# An antibody Fv against a TusE/DsrC/DsvC family sulfur relay protein

The starting design is an antibody Fv that the modelling cannot place reliably on its target, a TusE/DsrC/DsvC family sulfur relay protein from Pseudomonadota. All structures and binding outcomes here are computed estimates, and none has been measured.

Target: MSEARATADTLLIEGTEYRLDQGGYLLDSSCWTKGFAEAMAVKESLQLNPEHWQLIEFARNHYFRYDDTPAMRVLVKWTRKQFGNENGNSRYLYRLFPEGPGKQLSLLAGLPKPVSCI

Starting design: VH: EVQLVESGGDLVKPGGSLKLSCAASGFTFSSYIMSWVRQTPDKRLEWVATIRRRPVHTYYPDTVKGRFTISRDNAKNTLYLQMSSLKSEDTAMYYCTRGKQKGGALTGAMDYWGQGTSVTVSS VL: NIMMTQSPSSLAVSAGEKVTMNCKSSQSLLLGDDGNNYLAWYQQKPGQSPKLLIYWASNRYSGVPDRFTGSGSGTDFTLTISSVQTEDLAVYYCHQGHLDQPWTFGGGTKLEIK

Modelled complex:
Amino acid sequence: MSEARATADTLLIEGTEYRLDQGGYLLDSSCWTKGFAEAMAVKESLQLNPEHWQLIEFARNHYFRYDDTPAMRVLVKWTRKQFGNENGNSRYLYRLFPEGPGKQLSLLAGLPKPVSCI
Amino acid sequence: EVQLVESGGDLVKPGGSLKLSCAASGFTFSSYIMSWVRQTPDKRLEWVATIRRRPVHTYYPDTVKGRFTISRDNAKNTLYLQMSSLKSEDTAMYYCTRGKQKGGALTGAMDYWGQGTSVTVSS
Amino acid sequence: NIMMTQSPSSLAVSAGEKVTMNCKSSQSLLLGDDGNNYLAWYQQKPGQSPKLLIYWASNRYSGVPDRFTGSGSGTDFTLTISSVQTEDLAVYYCHQGHLDQPWTFGGGTKLEIK
Repeated sequence: MSEARATADTLLIEGTEYRLDQGGYLLDSSCWTKGFAEAMAVKESLQLNPEHWQLIEFARNHYFRYDDTPAMRVLVKWTRKQFGNENGNSRYLYRLFPEGPGKQLSLLAGLPKPVSCI
Repeated sequence: EVQLVESGGDLVKPGGSLKLSCAASGFTFSSYIMSWVRQTPDKRLEWVATIRRRPVHTYYPDTVKGRFTISRDNAKNTLYLQMSSLKSEDTAMYYCTRGKQKGGALTGAMDYWGQGTSVTVSS
Repeated sequence: NIMMTQSPSSLAVSAGEKVTMNCKSSQSLLLGDDGNNYLAWYQQKPGQSPKLLIYWASNRYSGVPDRFTGSGSGTDFTLTISSVQTEDLAVYYCHQGHLDQPWTFGGGTKLEIK
């Protein structure tokens, strides 16, 4: 019996079970809900503000459009456009996601582990 | 030239199983999302499954979820559809399709369709 | 699921006439921030597989004659054939290709040439 790609953990939210891989990323991105993001935020010790939600929505749209999670340069460019030039930098993104913008954004957005873990 | 050639369609009894194959050539198979679309006898088109460029990312409508499994073998340039617990409403022509991309983005459209393989589920 | 409704279900015209057929979605197909409508049109001639005509509502696929024009946005879409040719005998399907919802097709419009 292969164990390699089996569910490594689960997250139970109001009777709904969400299956996570070995890195803690949601296995089925189509099952994602805002409730999942909120529960994951608690696990990540994050308080989600409107900018977090806008970035989560952006990352999900990007993933479904390109079949890839957004790279740091893509996040910075989008953040500059949406939140102004003074916030269009990696420093601002690390303030929102202290453990790594790519990593934490994918965890919250129910996306696979990023190819470039920043 | 892009080619998609389906095979494996057959007459099966309800509750039976069948595996369809689609041989792809003329493009970089691993770079494209692939789908199965079926056409029922009344000529309605119905999406059946999509597999993204990574096999773990598969999608199904509720009508086939749990019964059908789409997979791909990028080394063999082959798309598969494993069907189980077949029902009479699964009777259709099954087409293999390639997702249209523009500038790396998915368009949601399907720019190449195979000739189809016929599946009949009947007692 | 997003419902796709095509009208008319069939029509017959003489060669050279202009044809317009409609497709309506139950939800907006203008997705994300890229400004694209995720709607496609397919042509299926008798005995053949469907062929892509239009993607992103108005982008003509390579090799498709200029007489085919896709238009519309949001929930209301139109396929126009400016001067119908005899080889245009087919069923025309609209399709929504929403990137994170199940894909659905319209019921088709059958075009006959008198």

Binder residues are marked VH or VL, and unmarked residues belong to the target. Numbering is sequential along each chain. Each mutant is made from the running best and compared with it.

## The VL loops and CDR-H2

What happens when VL Gly32 to Ala, in CDR-L1, is paired with VL Leu99 to Asp, in CDR-L3? Neither original residue has contacts that can be assigned.

Result: Computed binding goes down. The Fv still has no reliable placement, so contacts cannot explain the drop.

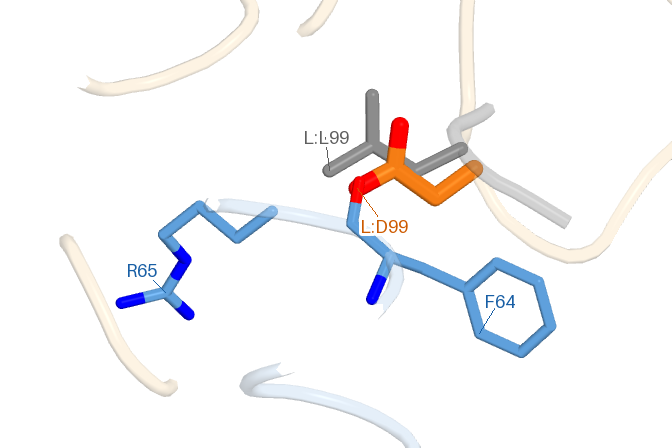
VL Leu99 to Asp with Phe64 and Arg65; in close-ups the old side chain is gray, the new one orange and target residues blue. The close-ups each come from a single predicted structure, whose polar contacts are dashed; the description keeps to bonds found in a majority of the models.

How does VL Leu31 to Phe fare? This CDR-L1 leucine likewise has no defined partners.

Result: Computed binding goes up, and the mutant becomes the running best. The Fv now settles with the ring against Asn61, Phe64 and Arg65, on a target helix. A broad, flat side chain probably covers this patch better than a branched one.

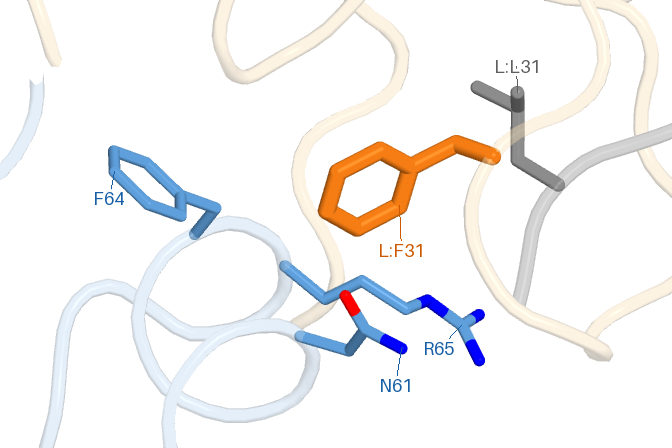
VL Leu31 to Phe with Asn61, Phe64 and Arg65.

What about VH His57 to Leu, in CDR-H2? The histidine only grazes Leu27 and Tyr63.

Result: The swap is predicted to be tolerated but is not kept. Leucine rests against Tyr63, while VH Arg52 loses its packing with Phe64 and VH Pro55 leaves Pro112. The gain and losses may cancel.

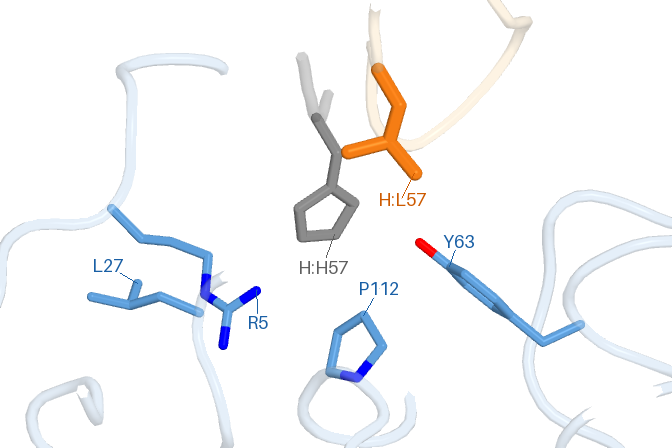
VH His57 to Leu with Arg5, Leu27, Tyr63 and Pro112.

What does VL Phe31 to Ile do? The ring lies against Asn61, Phe64 and Arg65.

Result: Computed binding falls sharply, and the docking becomes uncertain. Like leucine, isoleucine is hydrophobic but has no ring, which suggests that shape matters here.

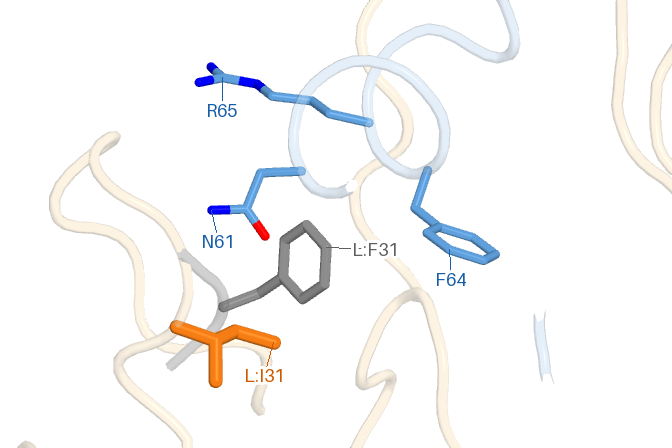
VL Phe31 to Ile with Asn61, Phe64 and Arg65.

## Around Arg65 and Asp67

How does the Fv respond to VH Ile33 to Arg with VL Asp34 to Phe? The CDR-H1 isoleucine brushes Asp67, and the CDR-L1 aspartate lies against Arg65 in a salt bridge.

Result: The pair is predicted to be damaging, leaving no dependable binding geometry. Losing the charge partner of Arg65 is a plausible cause, though neither swap is tested alone.

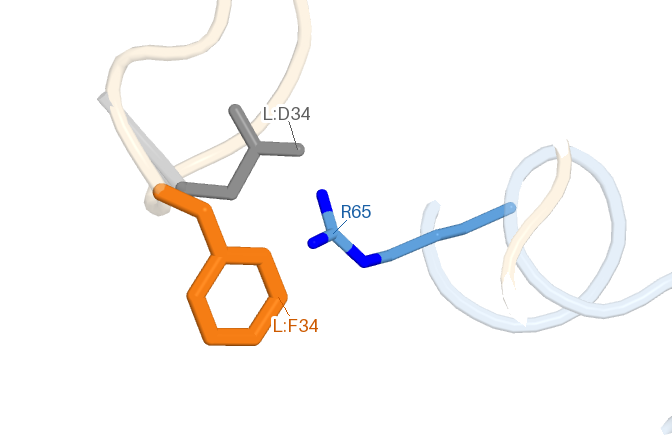
VL Asp34 to Phe with Arg65.

What follows from VL Leu99 to Phe? The leucine touches Phe64 and Arg65.

Result: Computed binding drops, and the Fv loses its defined position. Leucine may offer a fit that the bulkier ring cannot match. The earlier mutant carrying aspartate here also fares worse, although it includes a second swap.

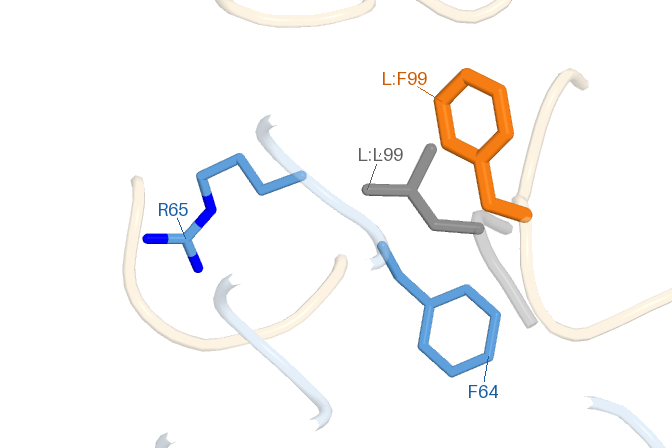
VL Leu99 to Phe with Phe64 and Arg65.

What is the effect of VL Phe31 to His? The phenylalanine covers Asn61, Phe64 and Arg65.

Result: This swap is predicted to be severely damaging, with no trustworthy placement. Histidine's ring is smaller and more polar, so the patch probably needs a larger nonpolar face.

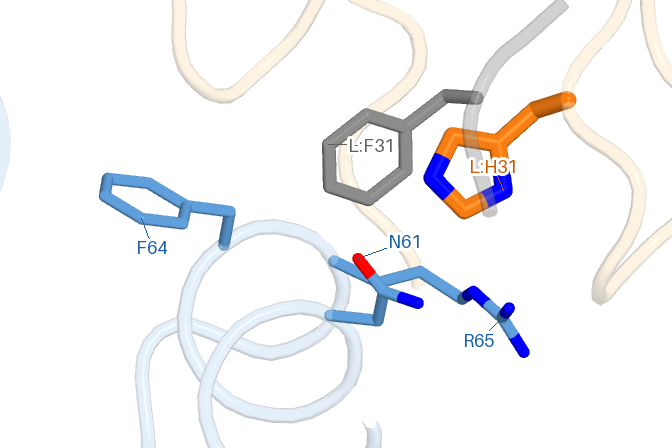
VL Phe31 to His with Asn61, Phe64 and Arg65.

What if VH Arg53 to Tyr accompanies VL Phe31 to Leu? The CDR-H2 arginine hydrogen-bonds to the Tyr66 backbone and holds Asp67 through packing, a salt bridge and a backbone hydrogen bond. VL Phe31 sits on its helical patch.

Result: Computed binding goes down steeply, and the docking is unresolved. Restoring the starting leucine could explain this alone, so the cost of removing the arginine is unclear.

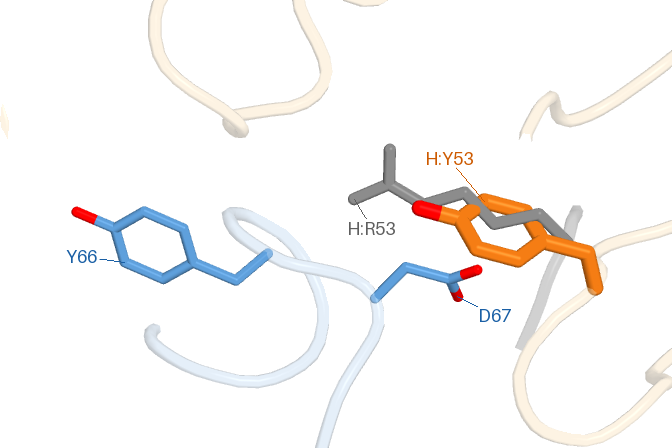
VH Arg53 to Tyr with Tyr66 and Asp67.

How does VH Pro55 to Lys do alongside VL Phe31 to His? The CDR-H2 proline touches Pro112, and the phenylalanine meets Asn61, Phe64 and Arg65.

Result: The combination is predicted to be very damaging, and no clear arrangement emerges. The histidine swap causes a large drop by itself, so little can be said about the lysine.

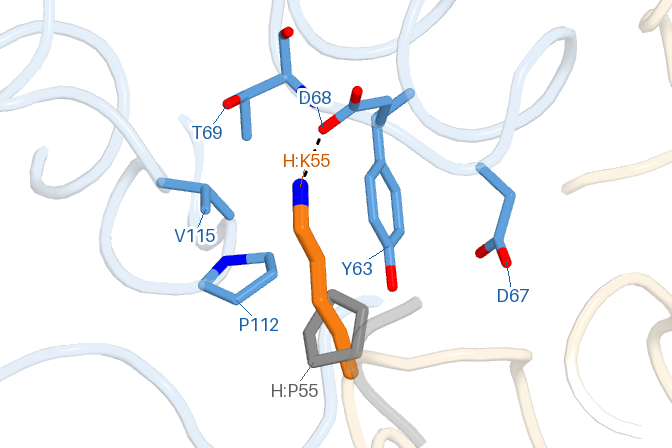
VH Pro55 to Lys with Tyr63, Asp67, Asp68, Thr69, Pro112 and Val115.

What comes of VH Gly104 to Ala, in CDR-H3? The glycine makes only glancing contact with Arg65 and Tyr66.

Result: Computed binding is essentially unchanged, and the running best stays. The new methyl group meets Tyr66, and VH Tyr59 gains contact with Phe64, but these additions apparently count for little.

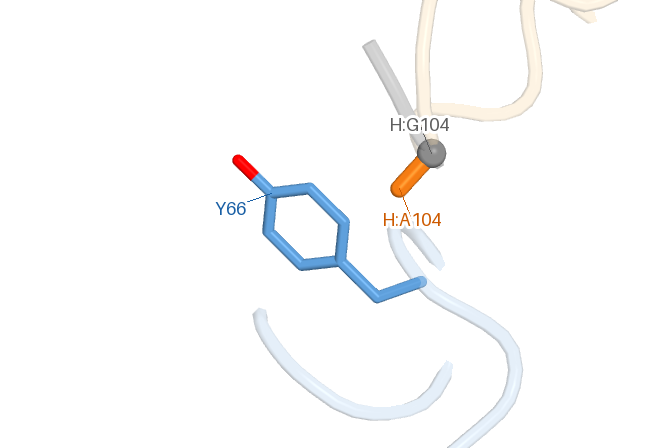
VH Gly104 to Ala with Tyr66.

## CDR-H2 and CDR-L3

What do VH Tyr59 to Phe and VL Gln101 to Pro do together? The CDR-H2 tyrosine rests on Ser30, while the CDR-L3 glutamine has no consistent target contact.

Result: The pair is predicted to be advantageous, and both swaps enter the running best. VH Phe59 lies against Tyr63 and Phe64, and VL Pro101 against Ser30 and Phe64. Two less polar side chains plausibly suit this aromatic surface, though their contributions cannot be separated.

Neighbouring contacts shift too. VH Pro55 moves from Pro112 to Ser2, VH Val56 reaches Arg5, and VH His57 settles against Tyr63. VH Arg53 loses its packing with Asp67, as does VL Phe31 with Phe64.

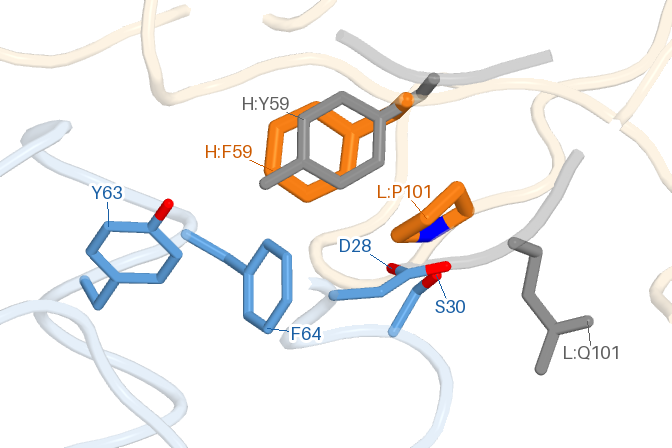
VH Tyr59 to Phe and VL Gln101 to Pro with Asp28, Ser30, Tyr63 and Phe64.

What happens with VH His57 to Phe? The histidine now touches Tyr63 and Pro112 and hydrogen-bonds to Asp67.

Result: Computed binding plunges, and the Fv can no longer be placed with confidence. Phenylalanine is larger and cannot make that hydrogen bond, and either difference may matter. Leucine is tolerated only in an earlier background, where the histidine is scarcely engaged.

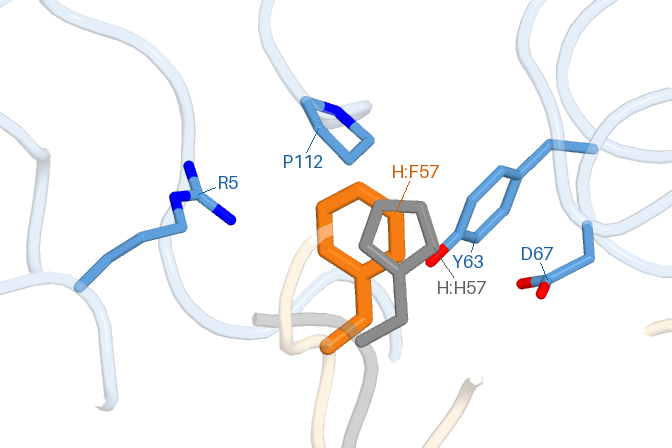
VH His57 to Phe with Arg5, Tyr63, Asp67 and Pro112.

How does VL Asp100 to Glu compare? This CDR-L3 aspartate lies against Phe64.

Result: Computed binding rises, making this mutant the running best. Glutamate keeps the Phe64 contact and adds a salt bridge to Arg60, probably because its extra methylene extends the charge's reach. VH Arg54 also gains a hydrogen bond to the Asp67 backbone.

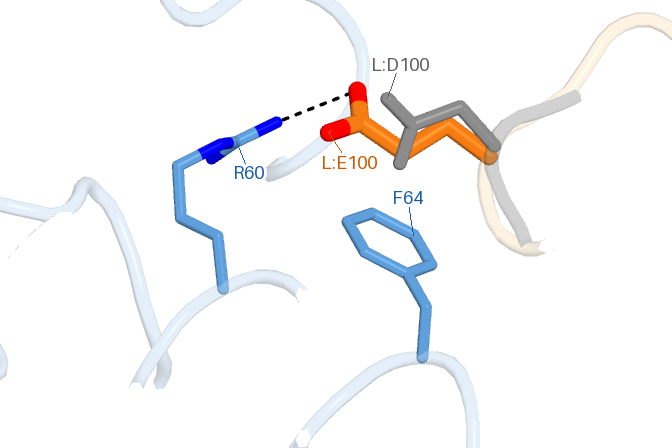
VL Asp100 to Glu with Arg60 and Phe64.

## The VH loops and CDR-L1

What about VH His57 to Phe with VH Leu106 to Tyr? The histidine hydrogen-bonds to Tyr63 and Asp67 and touches Tyr63 and Pro112. The CDR-H3 leucine rests on Arg65, with a hydrogen bond between their backbones.

Result: These swaps are predicted to be highly damaging. VH Phe57 lies among Arg5, Leu27, Ser29, Leu111 and Pro112, without the histidine's hydrogen bonds. VH Tyr106 keeps the backbone bond but shifts its side chain to Tyr66 and Asp67. VH Arg54 loses its bond to the Asp67 backbone, and VH Phe59 leaves Tyr63. New contacts with Ser29 and Met1 do not compensate. Given its earlier effect alone, VH Phe57 is the likelier cause.

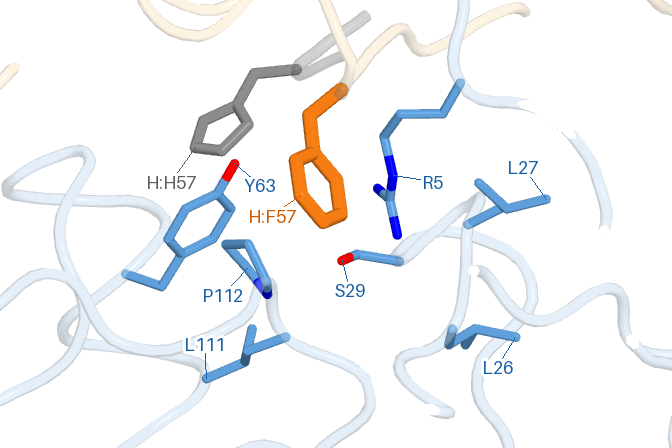
VH His57 to Phe with Arg5, Leu26, Leu27, Ser29, Tyr63, Leu111 and Pro112.

How do VH Arg52 to Lys and VL Phe31 to Tyr fare? The CDR-H2 arginine hydrogen-bonds to the backbones of Tyr63 and Phe64, lies against Phe64 and Asp67, and forms a salt bridge with Asp67. The phenylalanine touches Asn61 and Arg65.

Result: Computed binding goes down. VL Tyr31 keeps both contacts, but VH Lys52 holds only Asp67. VH Arg54 loses its Asp67 backbone bond and its Asp68 salt bridge, and VH His57 loses its Asp67 hydrogen bond. Lysine probably cannot reproduce arginine's spread of hydrogen bonds, though the tyrosine may contribute to the drop.

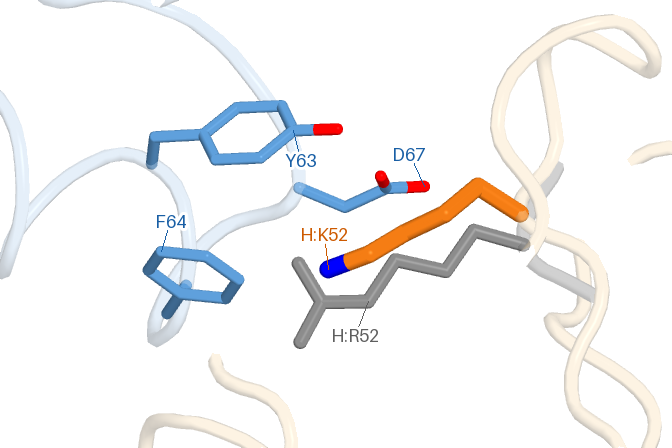
VH Arg52 to Lys with Tyr63, Phe64 and Asp67.

What is the effect of VH Ala105 to Ile with VH Leu106 to Pro? In CDR-H3, the alanine touches Arg65 and Tyr66, while the leucine rests on Arg65 and bonds to its backbone.

Result: Computed binding falls a long way. Both positions keep their packing partners, but the backbone bond disappears, consistent with proline having no amide hydrogen. VH Arg53 switches its hydrogen bond from the Tyr66 backbone to that of Arg65, and VH Arg54 and VH His57 lose their bonds to Asp67. Proline is the more likely cause, although the bulkier isoleucine may share the blame.

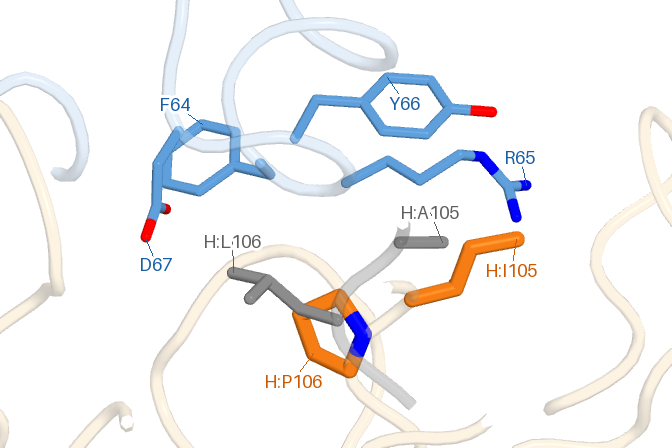
VH Leu106 to Pro and VH Ala105 to Ile with Phe64, Arg65, Tyr66 and Asp67.

## The whole interface

The overall best carries VL Leu31 to Phe, VH Tyr59 to Phe, VL Gln101 to Pro and VL Asp100 to Glu. Its computed binding is far above that of the start, and its modelled interface is moderately confident.

Final design: VH: EVQLVESGGDLVKPGGSLKLSCAASGFTFSSYIMSWVRQTPDKRLEWVATIRRRPVHTFYPDTVKGRFTISRDNAKNTLYLQMSSLKSEDTAMYYCTRGKQKGGALTGAMDYWGQGTSVTVSS VL: NIMMTQSPSSLAVSAGEKVTMNCKSSQSLLFGDDGNNYLAWYQQKPGQSPKLLIYWASNRYSGVPDRFTGSGSGTDFTLTISSVQTEDLAVYYCHQGHLEPPWTFGGGTKLEIK

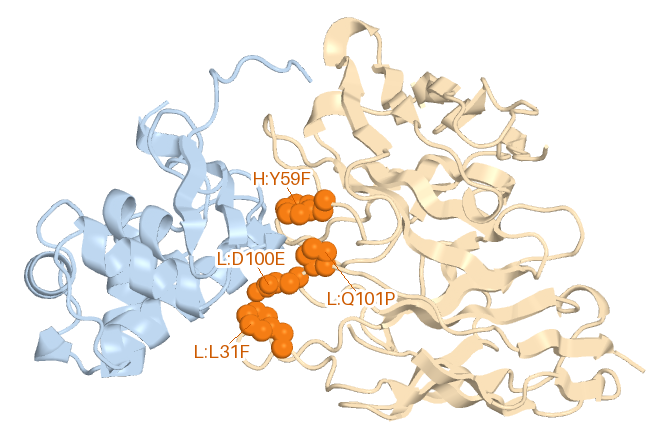
The final complex, with the target pale blue, the binder pale orange and side chains that differ from the start as orange spheres.

What does this target want from a binder? The predictions favor gripping the helix and adjoining loop from Arg60 to Asp68. On the helix, they favor phenylalanine at VL 31 against Asn61 and Arg65, with leucine at VL 99 beside it. Nonpolar VH Phe59 and VL Pro101, favored as a pair, cover Phe64 and its surroundings. Acidic side chains meet the target's arginines: VL Glu100 reaches Arg60, and VL Asp34 pairs with Arg65.

At the acidic loop, the modelled interface relies on VH Arg52, VH Arg53 and VH Arg54 for salt bridges to Asp67 and Asp68 and hydrogen bonds to the target backbone. VH His57 bonds to Tyr63 and Asp67, and VH Leu106 to the Arg65 backbone.

The predictions argue against leucine, isoleucine or histidine at VL 31, and against phenylalanine at VL 99 or VH 57. On the weaker evidence of paired swaps, they also disfavor lysine at VH 52, proline at VH 106 and removing the charge at VL 34.